Student: The target is GTP cyclohydrolase III from Nitrososphaerota, possibly just one domain of it.

Its sequence: MIQLTIIRIEGYGPWTLTLGYDREAQLQMLQARIYHDVQRLFHEKDCLVYFNRFDEYFAITNGVTVAQHAEIAHALAILYNDLKMSMAIGAGKTALEASMSAYNARKENRLADEKARIFGSAAASGETSAQIMHIDVDSSTKLTGRLSPYEVTALVMKLYGRLAEEFLKLDALTFFLGGDNFMVISNGVTGAQADEVIKKVTAGLDVKFNCGIGIGKNGRRAAEAATKALDTIRDMRDEGKIQTIYEIRC

The starting nanobody, numbered sequentially rather than by an antibody scheme: QVQLVESGGGLVQAGGSLKVSCAASGRTSGIVAMAWFRQAPGKEREFVSGIIGDSYTIYADSVKGRFTISRDNTKNTVSLQMDSLKPEDTAVYYCAALSDDEDSPDPGSYKRYWGQGTQVTVSS

The predicted pose of the binder on its target:
Amino acid sequence: MIQLTIIRIEGYGPWTLTLGYDREAQLQMLQARIYHDVQRLFHEKDCLVYFNRFDEYFAITNGVTVAQHAEIAHALAILYNDLKMSMAIGAGKTALEASMSAYNARKENRLADEKARIFGSAAASGETSAQIMHIDVDSSTKLTGRLSPYEVTALVMKLYGRLAEEFLKLDALTFFLGGDNFMVISNGVTGAQADEVIKKVTAGLDVKFNCGIGIGKNGRRAAEAATKALDTIRDMRDEGKIQTIYEIRC
Amino acid sequence: QVQLVESGGGLVQAGGSLKVSCAASGRTSGIVAMAWFRQAPGKEREFVSGIIGDSYTIYADSVKGRFTISRDNTKNTVSLQMDSLKPEDTAVYYCAALSDDEDSPDPGSYKRYWGQGTQVTVSS
């Protein structure tokens, strides 16, 4: 079972209209500060957070209680006086199931903590694990040596769209990390299925991916394992062993 | 209603230490967090440190490792111990409290209260 929390800034769009014509830089700086604070607060509880939209973040929150969510909610409220935030907690066997559980809890107004605006329920017991794939473009592709900066960007955006679409068919959620890096919350997806997606996404393109699969009790440990798996793929290639997918369980 | 009174500001030399305190009074049972903000001349008010509930503490990057926030549970008092002070720490330091808003029809609403501020000046 994976637990996800969807963090949302309520009324973000209408609120931005109150900031005047010179708001663009202010909003970009604000968005960076919010992401920094949301990531730090959740990471202190062994979570990992992904930026989805300006007003929405996904966090892997295995092992985090409603009371611990309320601590984070209160911290965000003190940090951001003008913003109203909510959190929806869901669980499931796959990332899509957990995210839909969280979405439905908010939609149906199922409150776990009214004052902190927390919806849903925490999965307090039973077997829990997070599975993360960290996918990057292998250095042998030599993108920066053949393409200008924005041509690289355009290719990476195409890859992101293909990855997101194909992994969603497997109930997995894909996030762009910047550069040529992607993260997939991939509970229930096998290495063979990941390999099949990678082959389909890169078909007709001169692009090679590496995929490190990390499994851990929470988001922080799973991400650490995924990073070690990517480093292991690189080490194997230095030894003349070709490996595109590698899995580490914490 | 919540009233906040700061104390302990003053003049100190760079590298020195200073402790500021904030006492909360009135309807304090609804307070969920207390924090310190500061405002230097010509700058916007910025977050310094906060304490959520009894013991969950947060710090701005610029003060982490140098400042320590603490709470006296019996007196509704929050203190900020400031060590290794720098001239750029010079500001008016404001205490803030975040309380639930039981009078609001909107669930999850907060009221924020401010103190009058206390001046901290760090000479070079």

Where is the site?

Tutor: Mostly on helices, around the target's His74, Ala77, Ile78 and Leu79, extending to Glu44, Lys84 and Lys115. All structures and outcomes here come from computation rather than experiment.

Student: What do the binder swaps Leu98His and Gly108Thr, both in CDR3, do to affinity?

Tutor: Lower it sharply, by prediction. Leu98 rests against the target's Ala77 and Ile78, and Gly108 hydrogen-bonds to its Glu114, backbone to backbone. The mutant has no reliable placement, so neither swap can be singled out.

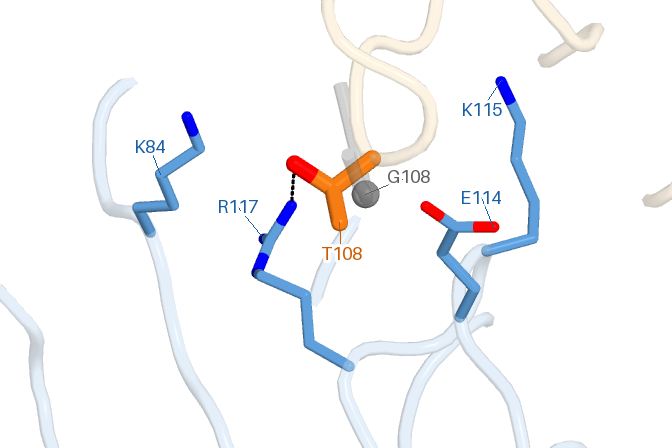
Gly108Thr near the target's Lys84, Glu114, Lys115 and Arg117, with the old side chain gray, the new orange and target residues blue. Throughout, dashed lines are the polar contacts of just the one model drawn; the discussion ignores those that don't recur across predictions.

Student: Do Tyr56Phe in CDR2 and Gly108Asp help or hurt?

Tutor: Neither, in the model. Phe56 loses tyrosine's hydrogen bond to the target's Glu44 but adds packing on Lys45 and Ile72. Asp108 trades the Glu114 bond for a salt bridge with the target's Arg117. Gains and losses may cancel.

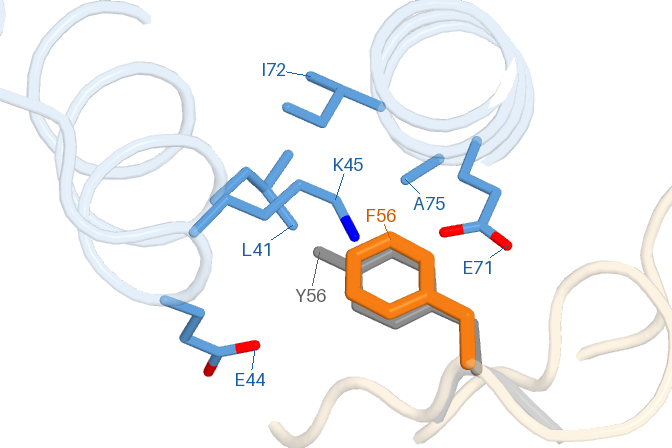
Tyr56Phe beside the target's Leu41, Glu44, Lys45 and Ile72.

Student: Are Tyr56His and Leu98Tyr likely to reinforce the interaction?

Tutor: No, they likely undermine it badly, and no dependable pose emerges. His56 offers a smaller ring to the target's Leu41 and Glu71, while Tyr98 may crowd its Ala77 and Ile78.

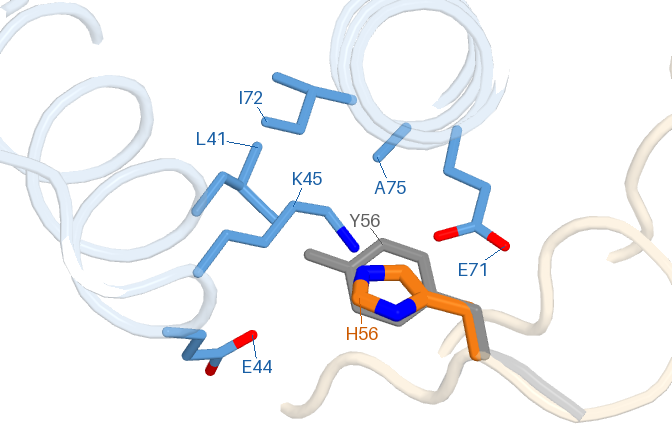
Tyr56His, overlaid on the earlier pose, near the target's Leu41, Glu44 and Glu71.

Student: With Gly108Ser and Tyr110Asp in CDR3, is binding stronger or weaker?

Tutor: Predicted weaker. Tyr110 lies against the target's His74 and Ala77, hydrogen-bonding to His74 and the Lys115 backbone. Asp110 holds none of these, and Ser108 only grazes the target's Lys84. Losing the ring probably matters, though the Glu114 bond goes too.

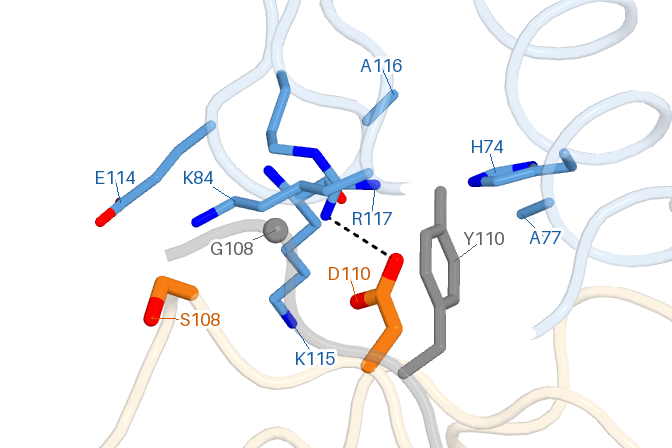
Tyr110Asp and Gly108Ser near the target's His74, Ala77 and Glu114.

Student: How do Leu98Phe and Tyr110Phe affect affinity?

Tutor: Predicted affinity drops steeply, with no trustworthy pose. Phe110 lacks the hydroxyl for hydrogen bonding, and Phe98 puts another ring where leucine fits. Either could be responsible.

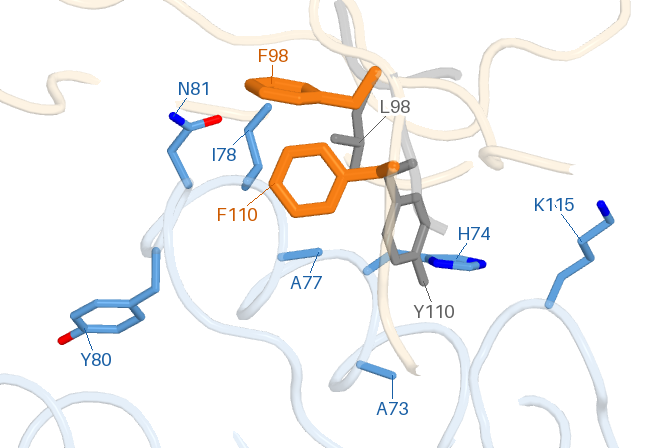
Tyr110Phe and Leu98Phe, overlaid on the earlier pose, near the target's His74, Ala77 and Ile78.

Student: Do Ile52Lys and Tyr56Phe, both in CDR2, help or hurt?

Tutor: They are predicted to hurt greatly, leaving the placement uncertain. Ile52 packs against the target's Glu71, His74 and Ala75. Since Phe56 was tolerated earlier, I suspect the charged lysine in that close-packed spot.

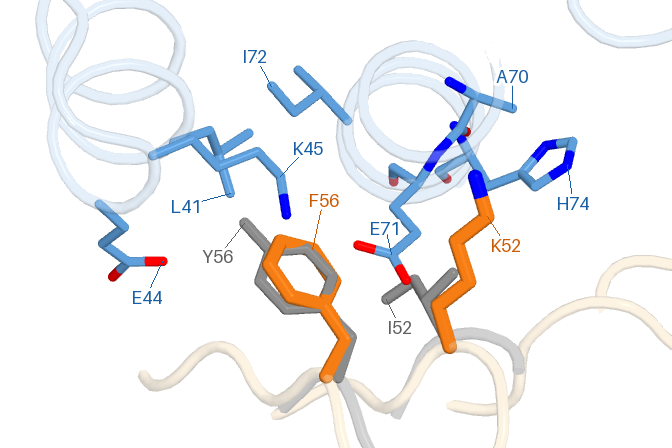
Ile52Lys and Tyr56Phe, overlaid on the earlier pose, near the target's Glu44, Glu71 and His74.

Student: Would Leu98His with Arg112Tyr in CDR3 reinforce the interaction?

Tutor: No, they likely undermine it. His98 still touches the target's Ala77 and Ile78, adding His74. Tyr112 keeps arginine's hydrogen bond to the Ala77 backbone but loses those to Ile78 and Asn81. Binder Asp100 gains a salt bridge, but the Tyr56 bond to the target's Glu44 and the Asp61 bridge to its Arg40 vanish, suggesting the binder shifts.

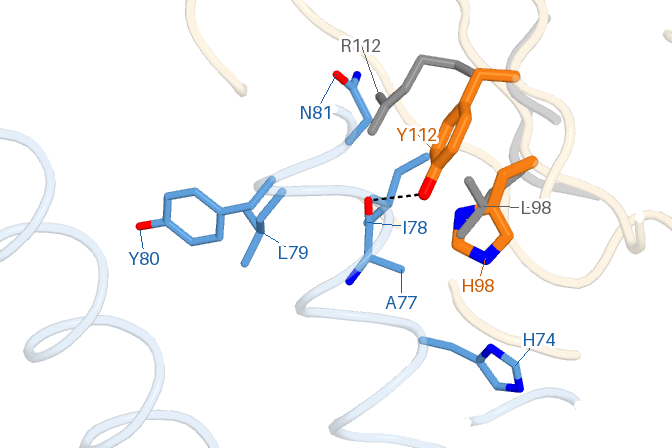
Arg112Tyr and Leu98His beside the target's Ala77, Ile78 and Asn81.

Student: Pro107Trp and Arg112Val in CDR3: stronger or weaker?

Tutor: About equal, by prediction. Trp107 gives up a backbone bond to the target's Lys84 but spreads over its Leu111, Glu114, Arg117 and Phe119. Val112 touches only Asn81, without arginine's hydrogen bonds. The added packing might compensate.

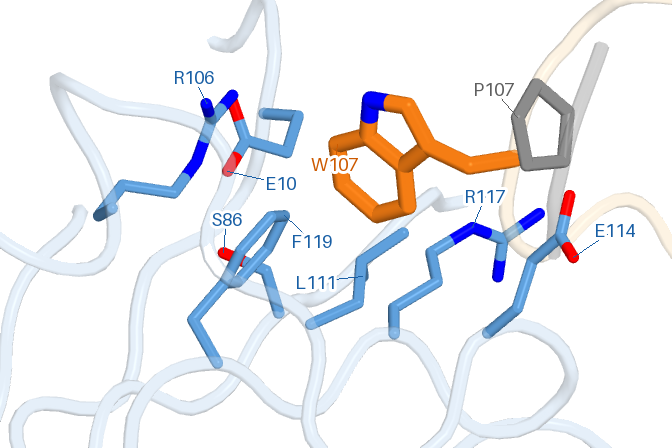
Pro107Trp near the target's Leu111, Glu114, Arg117 and Phe119.

Student: What do Ser99Thr and Asp100Ile in CDR3 do to affinity?

Tutor: Raise it, in the prediction, so this mutant becomes the working design. Neither residue at 99 makes a lasting contact. Ile100 packs against the target's Lys115 as aspartate did, perhaps suiting lysine's hydrocarbon stem better. A like-charge pairing of binder Lys64 with target Arg40 also disappears. Neither swap can claim the gain alone.

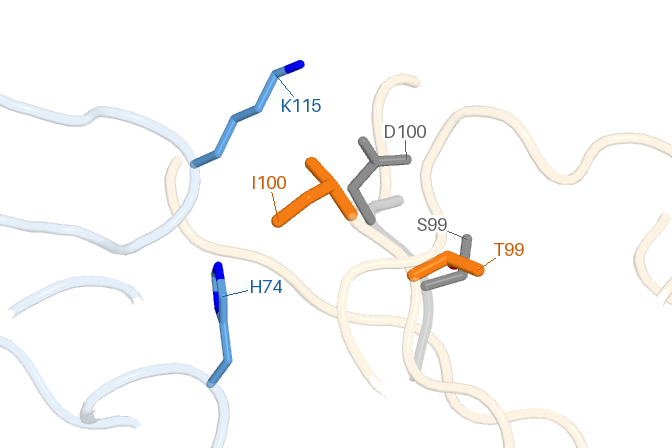
Asp100Ile and Ser99Thr with the target's His74 and Lys115.

Student: Do Pro107Leu and Arg112Val help or hurt?

Tutor: Neither, as modelled against the new working design. Leu107 keeps proline's contact with the target's Glu114 but loses a backbone bond, now to Arg117. Val112 again touches only Asn81. With no tryptophan to compensate, arginine's hydrogen bonds look dispensable.

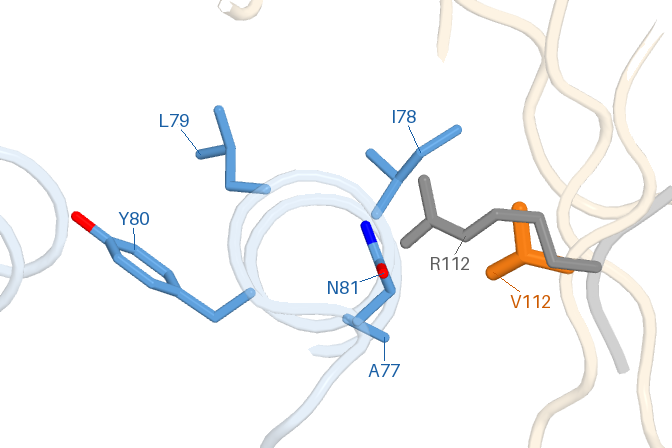
Arg112Val beside the target's Ala77, Ile78 and Asn81.

Student: Are Tyr59Gly in CDR2 and Pro105Asp in CDR3 likely to reinforce the interaction?

Tutor: Yes, likely reinforced, and both swaps join the working design. The contacts don't explain it: Gly59 loses tyrosine's backbone bond to the target's Arg40, and position 105 makes no stable contact before or after.

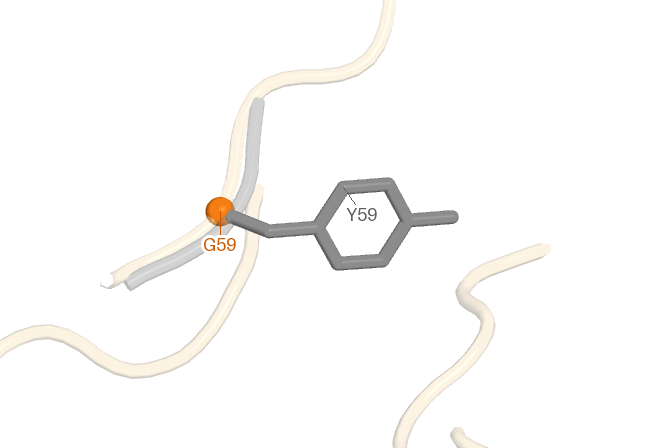
Tyr59Gly, with no target residue near enough to draw.

Student: Ile52Leu and Gly108Gln: stronger or weaker?

Tutor: Predicted far weaker, without a credible pose. Gly108 by now only brushes the target around Glu114. Glutamine might crowd that spot, although aspartate fitted earlier, or leucine's different branching might sit poorly against the target's His74 and Ala75.

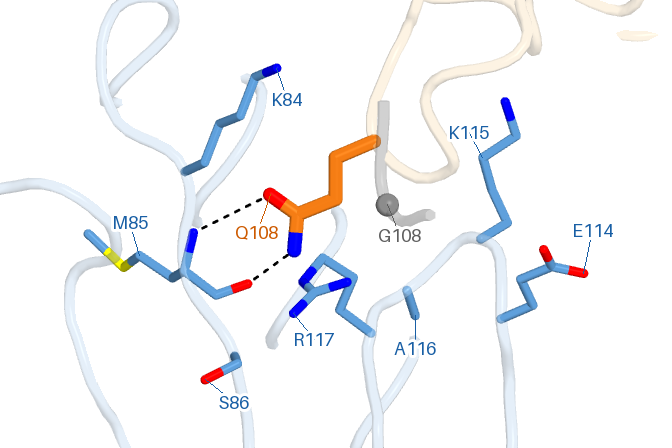
Gly108Gln near the target's Lys84, Glu114, Lys115 and Arg117.

Student: What do Tyr56Phe and Ser109Asp in CDR3 do to affinity?

Tutor: Nothing meaningful; predicted affinity holds steady. Phe56 exchanges the bond to the target's Glu44 for packing on Leu41 and Lys45. Asp109 forms a salt bridge with the target's Lys84, which serine hardly reaches. The working design stays.

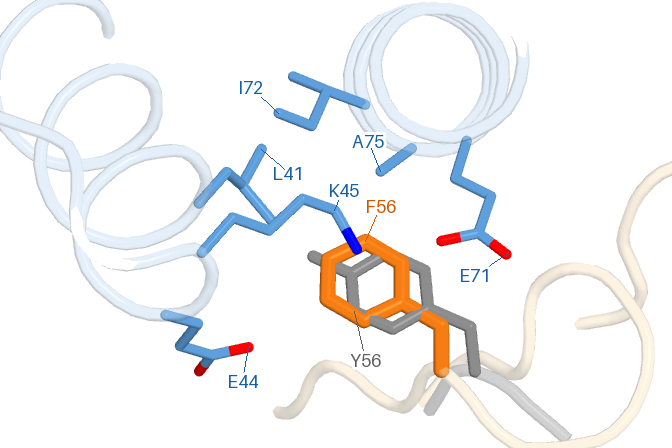
Tyr56Phe beside the target's Leu41, Glu44, Lys45 and Glu71.

Student: Do Glu102Lys in CDR3 and Tyr110Ser help or hurt?

Tutor: They hurt severely in the prediction, and the binder finds no convincing position. Serine probably cannot replace the ring lying against the target's His74 and Ala77. Glu102 only skims its Lys115, but a lysine there might be repelled.

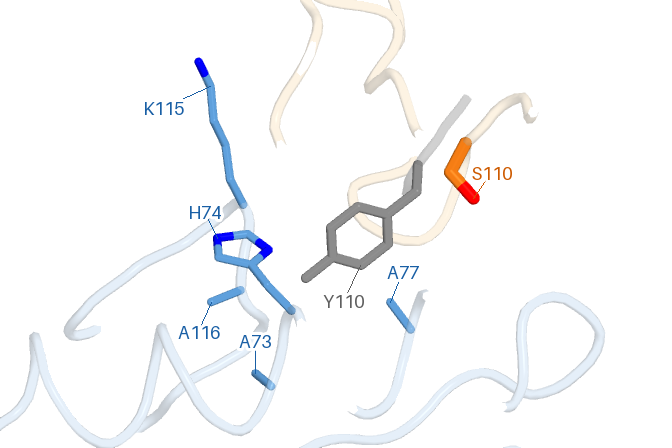
Tyr110Ser near the target's His74, Ala77 and Lys115.

Student: Which design is best overall?

Tutor: The one carrying Tyr59Gly, Ser99Thr, Asp100Ile and Pro105Asp. It has a confidently modelled interface and is predicted to bind far better than the start.

Its sequence: QVQLVESGGGLVQAGGSLKVSCAASGRTSGIVAMAWFRQAPGKEREFVSGIIGDSYTIGADSVKGRFTISRDNTKNTVSLQMDSLKPEDTAVYYCAALTIDEDSDDPGSYKRYWGQGTQVTVSS

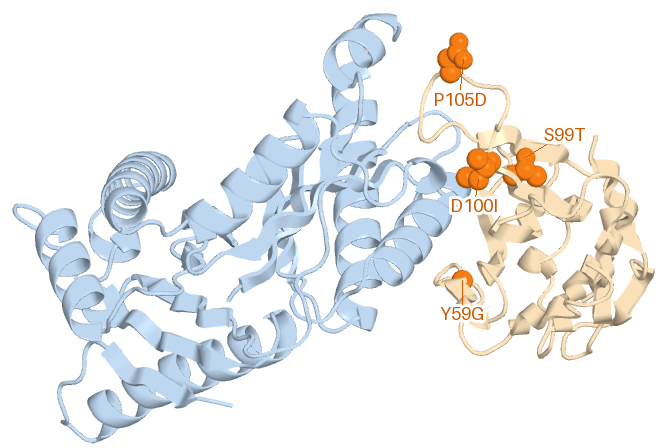
The final complex, target pale blue and binder pale orange, with changed side chains as orange spheres.

Student: So what does this target want from a binder?

Tutor: The predictions favor nonpolar cover for its helix from His74 to Leu79, supplied by binder Val32, Ala33, Ala35, Phe37, Phe47, Ile52, Ile58 and Leu98. They also favor Tyr110, packing against and hydrogen-bonding to the target's His74. At the edges, binder position 56 accepts tyrosine or phenylalanine, Ile100 rests on the target's Lys115, and Asp106 pairs with its Lys84. Binder positions 107 and 112 tolerate some change, and extra salt bridges bring no clear gain.

Avoid rings at 98 and replacements for Ile52 or Tyr110. Every such mutant fares worse in the predictions, though each also carries a second swap.